The starting design is an antibody Fv modelled against a bacterial cytochrome c6. Every structure and binding outcome described here is computed, not measured.

Target: MNRMIRIGVAATLALSASVAMAQAGADTYKSKCAMCHGADGLAQTGAGKAMKVPSVKDFKPGDDLIAITTDGKGKMPSYKGKLTDPQIKEVVSYLKSLGK

Starting design: VH: QVQLQESGPGLVAPSQSLSITCTVSGFSLTSYDVNWVRQPPGKGLEWLGMIDYDGETDYNSALKSRLSISKDNSKSQVFLKMNSLHTDDTARYYCARSKNLGIDYWGQGTTLTVSS VL: DIVLTQSPASLSASVGETVTITCRASGNVYFFLAWYQQKQGKSPQLLVYYASNLADGVPSRFSGSGSGTQYSLKINSLQPDDFGSYYCQHSTHDTSTFGGGTKLEIK

The two are predicted to dock like this:
Amino acid sequence: MNRMIRIGVAATLALSASVAMAQAGADTYKSKCAMCHGADGLAQTGAGKAMKVPSVKDFKPGDDLIAITTDGKGKMPSYKGKLTDPQIKEVVSYLKSLGK
Amino acid sequence: QVQLQESGPGLVAPSQSLSITCTVSGFSLTSYDVNWVRQPPGKGLEWLGMIDYDGETDYNSALKSRLSISKDNSKSQVFLKMNSLHTDDTARYYCARSKNLGIDYWGQGTTLTVSS
Amino acid sequence: DIVLTQSPASLSASVGETVTITCRASGNVYFFLAWYQQKQGKSPQLLVYYASNLADGVPSRFSGSGSGTQYSLKINSLQPDDFGSYYCQHSTHDTSTFGGGTKLEIK
Repeated sequence: MNRMIRIGVAATLALSASVAMAQAGADTYKSKCAMCHGADGLAQTGAGKAMKVPSVKDFKPGDDLIAITTDGKGKMPSYKGKLTDPQIKEVVSYLKSLGK
Repeated sequence: QVQLQESGPGLVAPSQSLSITCTVSGFSLTSYDVNWVRQPPGKGLEWLGMIDYDGETDYNSALKSRLSISKDNSKSQVFLKMNSLHTDDTARYYCARSKNLGIDYWGQGTTLTVSS
Repeated sequence: DIVLTQSPASLSASVGETVTITCRASGNVYFFLAWYQQKQGKSPQLLVYYASNLADGVPSRFSGSGSGTQYSLKINSLQPDDFGSYYCQHSTHDTSTFGGGTKLEIK
């Protein structure tokens, strides 16, 4: 009973933590990024078209997306001081998942 | 320290062409966009165009047929060319750096007078 | 092209007053709106970008707001150094335009 409960609780907590991290990235993306990049990362929103935002599928594999998000580049804004380093990592990870 | 400095001819006759060089220091042209903006005497600001960090250009649609913007990243220089000048082109011409779509550093500008 | 209409075109105010300048866009500019101050005989200076972000070194008595087609610059507790001209600018659809400007004069 206690061993099965502890195993079940540990597995449930691990799954809950993974879901919470994925949810945090998705929530940040929705609130800070999706207007331009689109909910699907394809940048087919009004703002995405108006600013010629590239689709996530057109990102170069060597691009440092964390550095671009942190410092900005061209028309992409800097999020330094507006998002924490963990939040930037979470949202970039979520964005990459949209390109798969 | 970020600096931009315009160098142009000062006085040009109508129908001739304008060439202005913007020399920059304190930043790389591969990391920032450069805008051209003019201001006729006693009037407001008019955006002319921009060359981005990748070398792509955007132009004011009303002036596009007369404008050309280019750059030399290795010389830290941006160039504005405007053809078929007329007296309404008399203005102070600025080059100005942008990132995040805010133009955060401006040159002091150079005056162009178009007169017979 | 998107046209920016600034209001008022000119404004007289006293030191210590609060003023608001508006910028109306003929189409949605999606927060890609900046505000500039230009003092007589000087180059423009960035005050606000992305509608509400203060540029570095800009006093907190300046604030930008708005969305869609309606944007405002508010200046609380005017200082002598605040008199000059103010311009809004949008950057969307591979182009940019400035508003016509607002001249802020001492009363």

Residues are numbered sequentially along each chain. The light chain covers a largely helical patch of the target: light-chain Y30, F31 and F32 rest against target M35, C36, G46, A47, A50 and M51, and CDR-L3 extends to target K52. The heavy chain lies along the target loop from G72 to S78, where heavy-chain D58 and light-chain D94 both form salt bridges with target K75. This design is the first template, and any candidate that improves on the template replaces it.

## Candidate 1

The mutations are heavy-chain D33→E + L101→G. In the template, D33 grazes target G74 and L101 lies against target K75. The predicted result is no net effect on binding, so the template stays. E33 forms a salt bridge with K75, but heavy-chain D58 loses its own and G101 hardly reaches the loop. The gains and losses may cancel.

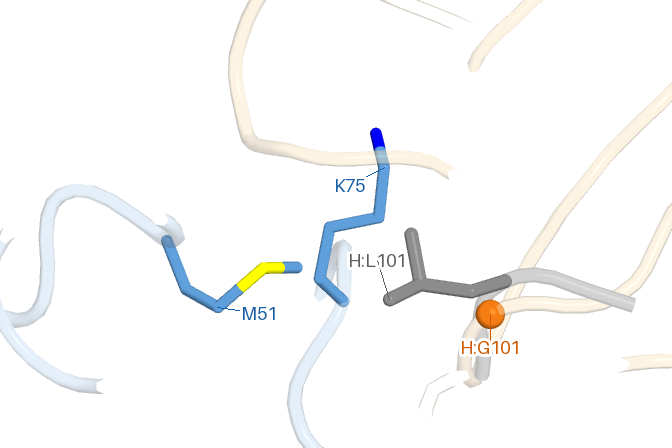
Heavy-chain L101→G beside target M51 and K75, with the old side chain gray, the new one orange and target residues blue. These views use one predicted model apiece and draw its polar contacts as dashes; the text follows the consensus of the predictions, so the two can differ.

## Candidate 2

In heavy-chain K99→Y + light-chain H93→A, the lysine starts against target G72, and the histidine against target A50, with a backbone-to-backbone hydrogen bond. Modelling suggests better binding, and this becomes the template. Y99 hydrogen-bonds to the backbone of target D71. A93 keeps the A50 bond and meets target M51 and K52, while heavy-chain D33 takes over the K75 salt bridge from D58. A small side chain may seat CDR-L3 better, though either mutation could be responsible.

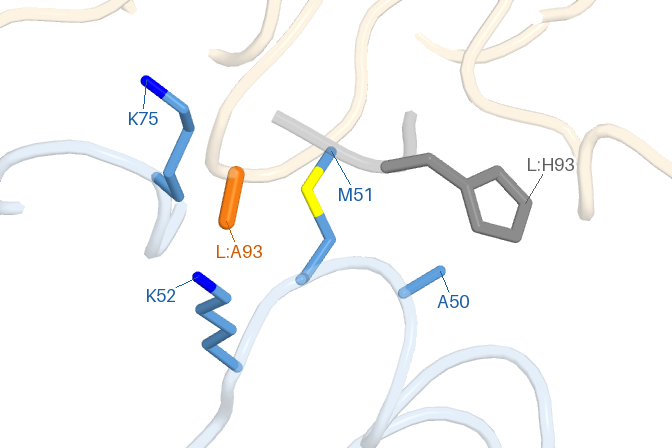
Light-chain H93→A with target A50, M51, K52 and K75, the old binder superimposed on the new pose.

## Candidate 3

Heavy-chain N100→H + light-chain A93→H replaces an asparagine that contacts target P77 and bonds to the S78 backbone, and the alanine beside target A50–K52. Next to the template, this candidate is predicted to bind far worse. H100 keeps the asparagine's contacts, while H93 retains A50 but loses M51 and K52. That fits a preference for alanine, but the contacts do not explain so large a drop.

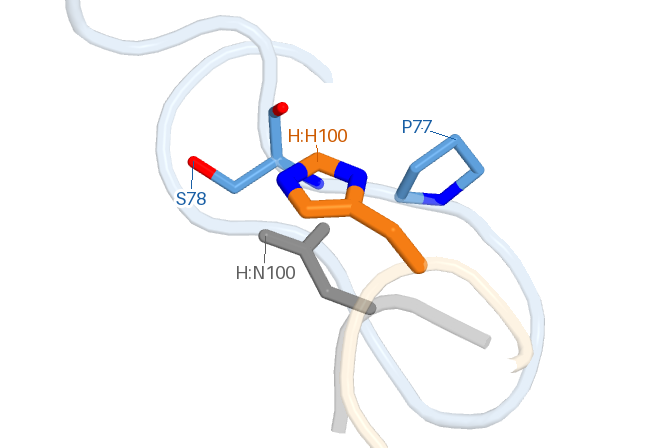
Heavy-chain N100→H with target P77 and S78.

## Candidate 4

Heavy-chain D33→R + Y53→A + light-chain Y30→M alters the partner of target K75 and the rings covering target K73/G74 and G46/A47/A50, respectively. With these mutations, the Fv is expected to be a much weaker binder. No reliable pose emerges. Arginine could repel K75, and losing both rings probably reduces the buried surface.

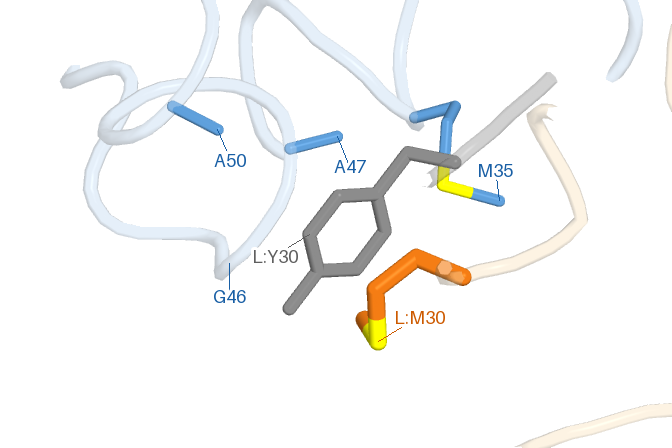
Light-chain Y30→M with target M35, G46, A47 and A50.

## Candidate 5

Heavy-chain D33→Y + N100→R changes the residues that pair with target K75 and bond to target S78. What follows is severe predicted impairment, and the model cannot place the Fv with confidence. Removing an acid and adding a base plausibly suits this lysine-rich loop poorly.

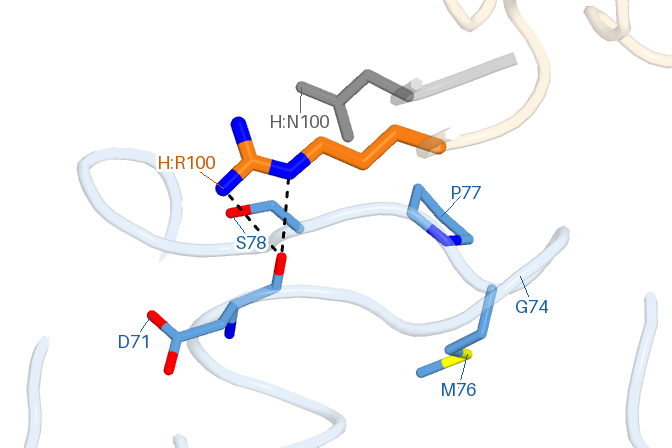
Heavy-chain N100→R with target D71, G74, M76, P77 and S78.

## Candidate 6

The mutations are heavy-chain L101→Y + light-chain Y30→G + F31→L. The original residues touch target K75/P77, G46/A47/A50 and M35, respectively. Calculation points to poorer binding. Y101 trades K75 for target M51, L31 still meets M35, and G30 loses hold of the helix. Heavy-chain Y99 also loses its bond to target D71. The uncovered helix is one likely cost.

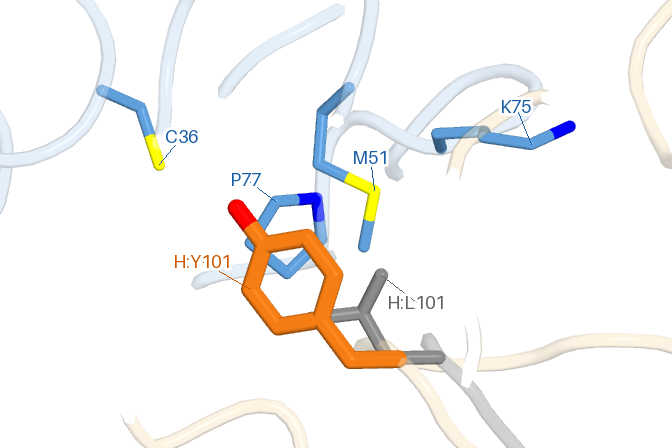
Heavy-chain L101→Y with target C36, M51, K75 and P77.

## Candidate 7

In heavy-chain Y99→E + light-chain T92→S + A93→F, the tyrosine being replaced bonds to target D71, the threonine touches target A50, and the alanine adjoins A50–K52. Compared with the template, the candidate is modelled as binding far worse, with no dependable pose. Glutamate may be repelled by D71, and phenylalanine may crowd the space that alanine fits.

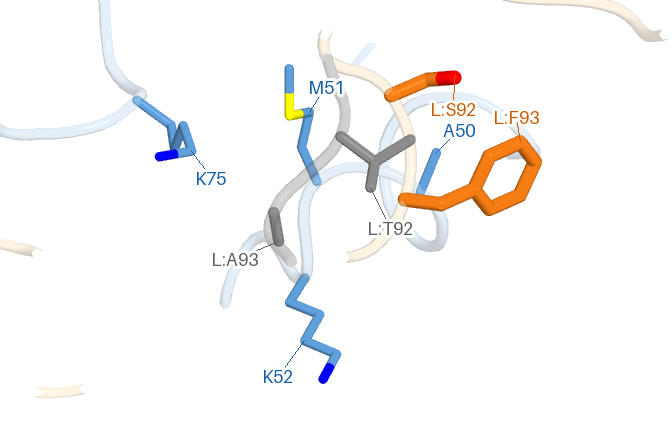
Light-chain A93→F + T92→S with target A50, M51, K52 and K75, the candidate superimposed on the template's pose.

## Candidate 8

Heavy-chain Y53→W + L101→I + light-chain Y50→S changes residues lying against target K73/G74, K75/P77 and M35, respectively. The Fv becomes a weaker binder in the prediction. W53 keeps only K73, I101 shifts to target M51, and S50 makes no stable contact. Thinner coverage of both the loop and M35 probably contributes.

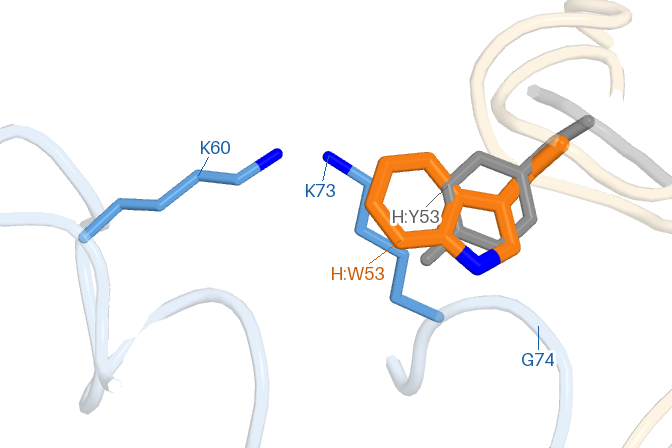
Heavy-chain Y53→W with target K60, K73 and G74.

## Candidate 9

Heavy-chain L101→A + light-chain T92→S shortens side chains that touch target K75/P77 and A50. The computed consequence is impaired binding. A101 only skims target G74 and K75, the S92 backbone bonds to K75, and light-chain F32 loses target A47. Lost nonpolar contact may matter, although candidate 1 tolerates glycine at heavy-chain 101 alongside D33→E.

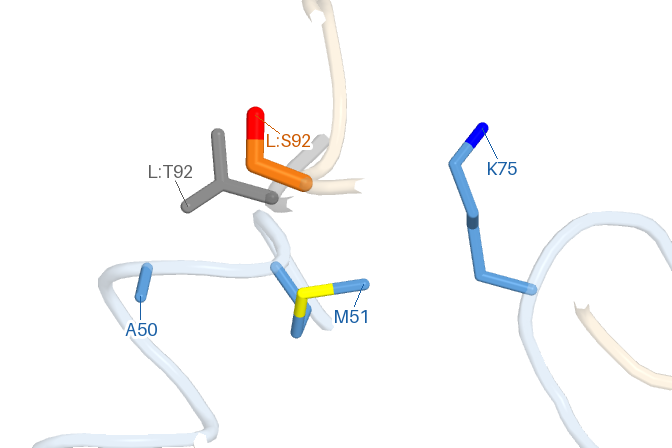
Light-chain T92→S with target A50, M51 and K75.

## Candidate 10

The mutations are heavy-chain N100→L + light-chain Y30→L + S91→Y. N100 engages target P77 and S78, Y30 spans target G46/A47/A50, and S91 grazes target M51. Modelling suggests much poorer binding. L100 keeps only P77, L30 keeps only G46, and Y91 adds no contact. Light-chain F31 and F32 lose target M35 and C36. Leucine's side chain cannot hydrogen-bond to S78, so both sides of the interface appear to loosen.

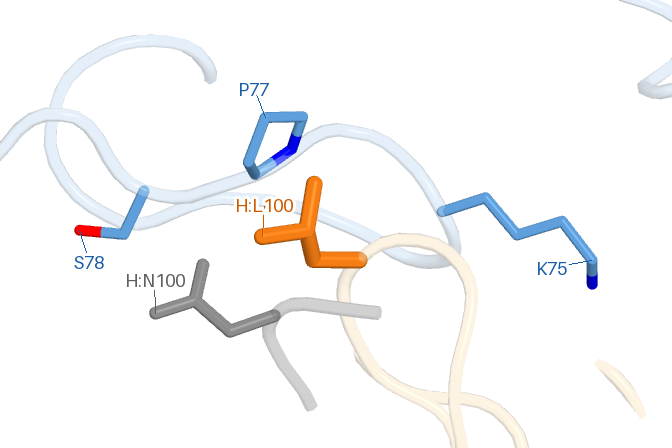
Heavy-chain N100→L with target K75, P77 and S78.

## Candidate 11

Heavy-chain D52→Y + light-chain Y30→T replaces an aspartate with no lasting target contact and the ring over target G46/A47/A50. Relative to the template, predicted binding is far worse, and the pose is uncertain. Threonine may be too short to cover the helix; the contacts say nothing about the role of D52.

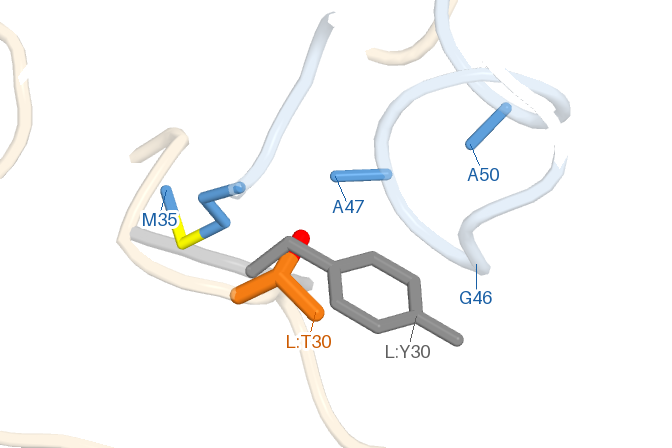
Light-chain Y30→T with target M35, G46, A47 and A50.

## Candidate 12

Heavy-chain Y99→K + I103→M + light-chain A93→D changes the partner of target D71, an isoleucine with no stable target contact, and the alanine at target A50–K52. Once these are introduced, the Fv is expected to bind more weakly. K99 preserves the D71 bond and M103 stays uninvolved, but D93 loses M51 and K52. Light-chain D94 replaces heavy-chain D33 at target K75. Aspartate may fit less snugly than alanine.

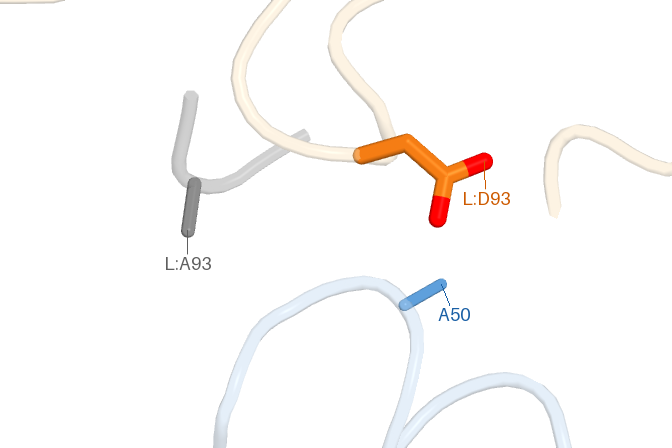
Light-chain A93→D with target A50, the old binder superimposed on the new pose.

## Candidate 13

Heavy-chain Y99→W + light-chain F31→W + A93→M enlarges the residues at target D71, M35 and A50–K52, respectively. A large predicted impairment follows, with no trustworthy placement of the Fv. Crowding is plausible but cannot be assigned to one position.

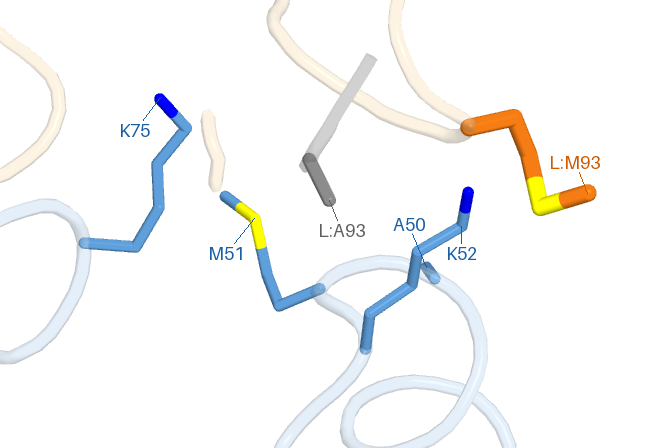
Light-chain A93→M with target A50, M51, K52 and K75, the candidate superimposed on the template's pose.

## Candidate 14

In heavy-chain D54→E + S98→L + light-chain T92→D, only the threonine has a stable target contact beforehand, with A50. Calculation suggests better binding, and this becomes the template. E54 forms a salt bridge with target K60, L98 brushes target G74 and K75, and D92 stays against A50. Heavy-chain S31 gains a backbone bond to G74, also seen in some candidates with poorer predictions. Glutamate's extra reach and the added negative charge may suit this basic surface, though no mutation is isolated.

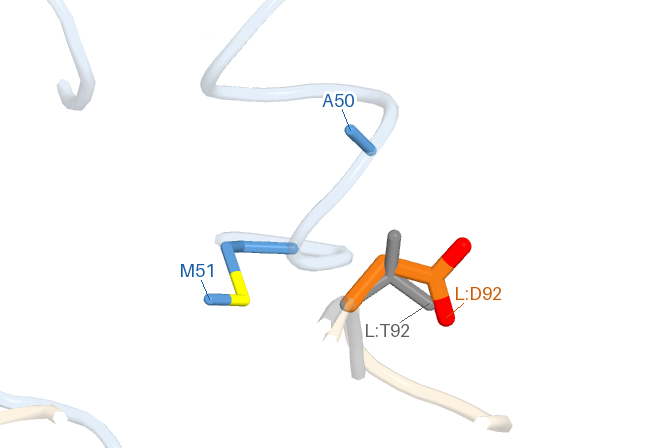
Light-chain T92→D with target A50 and M51.

## Candidate 15

The mutations are heavy-chain Y99→H + light-chain V29→I + Y30→R. Y99 bonds to target D71 and touches S78, V29 has no persistent target contact, and Y30 covers target G46/A47/A50. Next to the template, this candidate is predicted to bind better and is carried forward. H99 only grazes D71 and S78, I29 remains out of contact, and R30 lies along G46 and A47. Light-chain F32 loses target C36. The contacts do not explain the gain, but they suggest that neither tyrosine is essential.

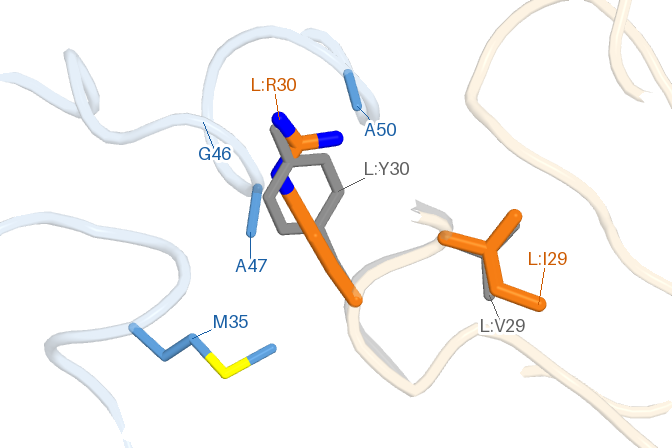
Light-chain Y30→R + V29→I with target M35, G46, A47 and A50.

## Final design and target preferences

Candidate 15 is the best design overall, with a confidently modelled interface and far better predicted binding than the start. It carries heavy-chain D54→E + S98→L + K99→H and light-chain V29→I + Y30→R + T92→D + H93→A.

Final design: VH: QVQLQESGPGLVAPSQSLSITCTVSGFSLTSYDVNWVRQPPGKGLEWLGMIDYEGETDYNSALKSRLSISKDNSKSQVFLKMNSLHTDDTARYYCARLHNLGIDYWGQGTTLTVSS VL: DIVLTQSPASLSASVGETVTITCRASGNIRFFLAWYQQKQGKSPQLLVYYASNLADGVPSRFSGSGSGTQYSLKINSLQPDDFGSYYCQHSDADTSTFGGGTKLEIK

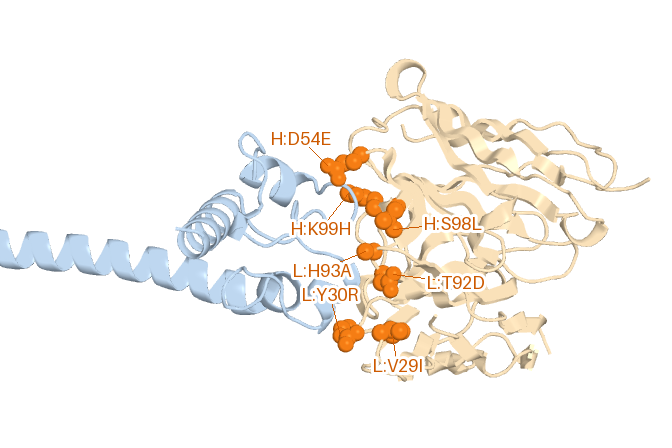
The final complex, with the target pale blue, the Fv pale orange and side chains that differ from the start as orange spheres.

Because mutations always come in groups, preferences at single positions are inferences. The predictions favor acids facing the target's lysines: heavy-chain D33 at K75, heavy-chain E54 at K60 and light-chain D94 at K52. Along the target loop, they favor heavy-chain Y53 over K73 and G74, L101 against K75, and N100 bonded to the S78 backbone.

On the helical patch, they favor aromatic light-chain F31, F32 and Y50 against target M35, A47 and M51. Light-chain 30 does best with tyrosine or arginine lying along target G46 and A47, and light-chain 93 with a small alanine whose backbone bonds to target A50.

The predictions discourage larger side chains at light-chain 93, short or aliphatic ones at light-chain 30, loss of the acid at heavy-chain 33, and replacement of heavy-chain N100.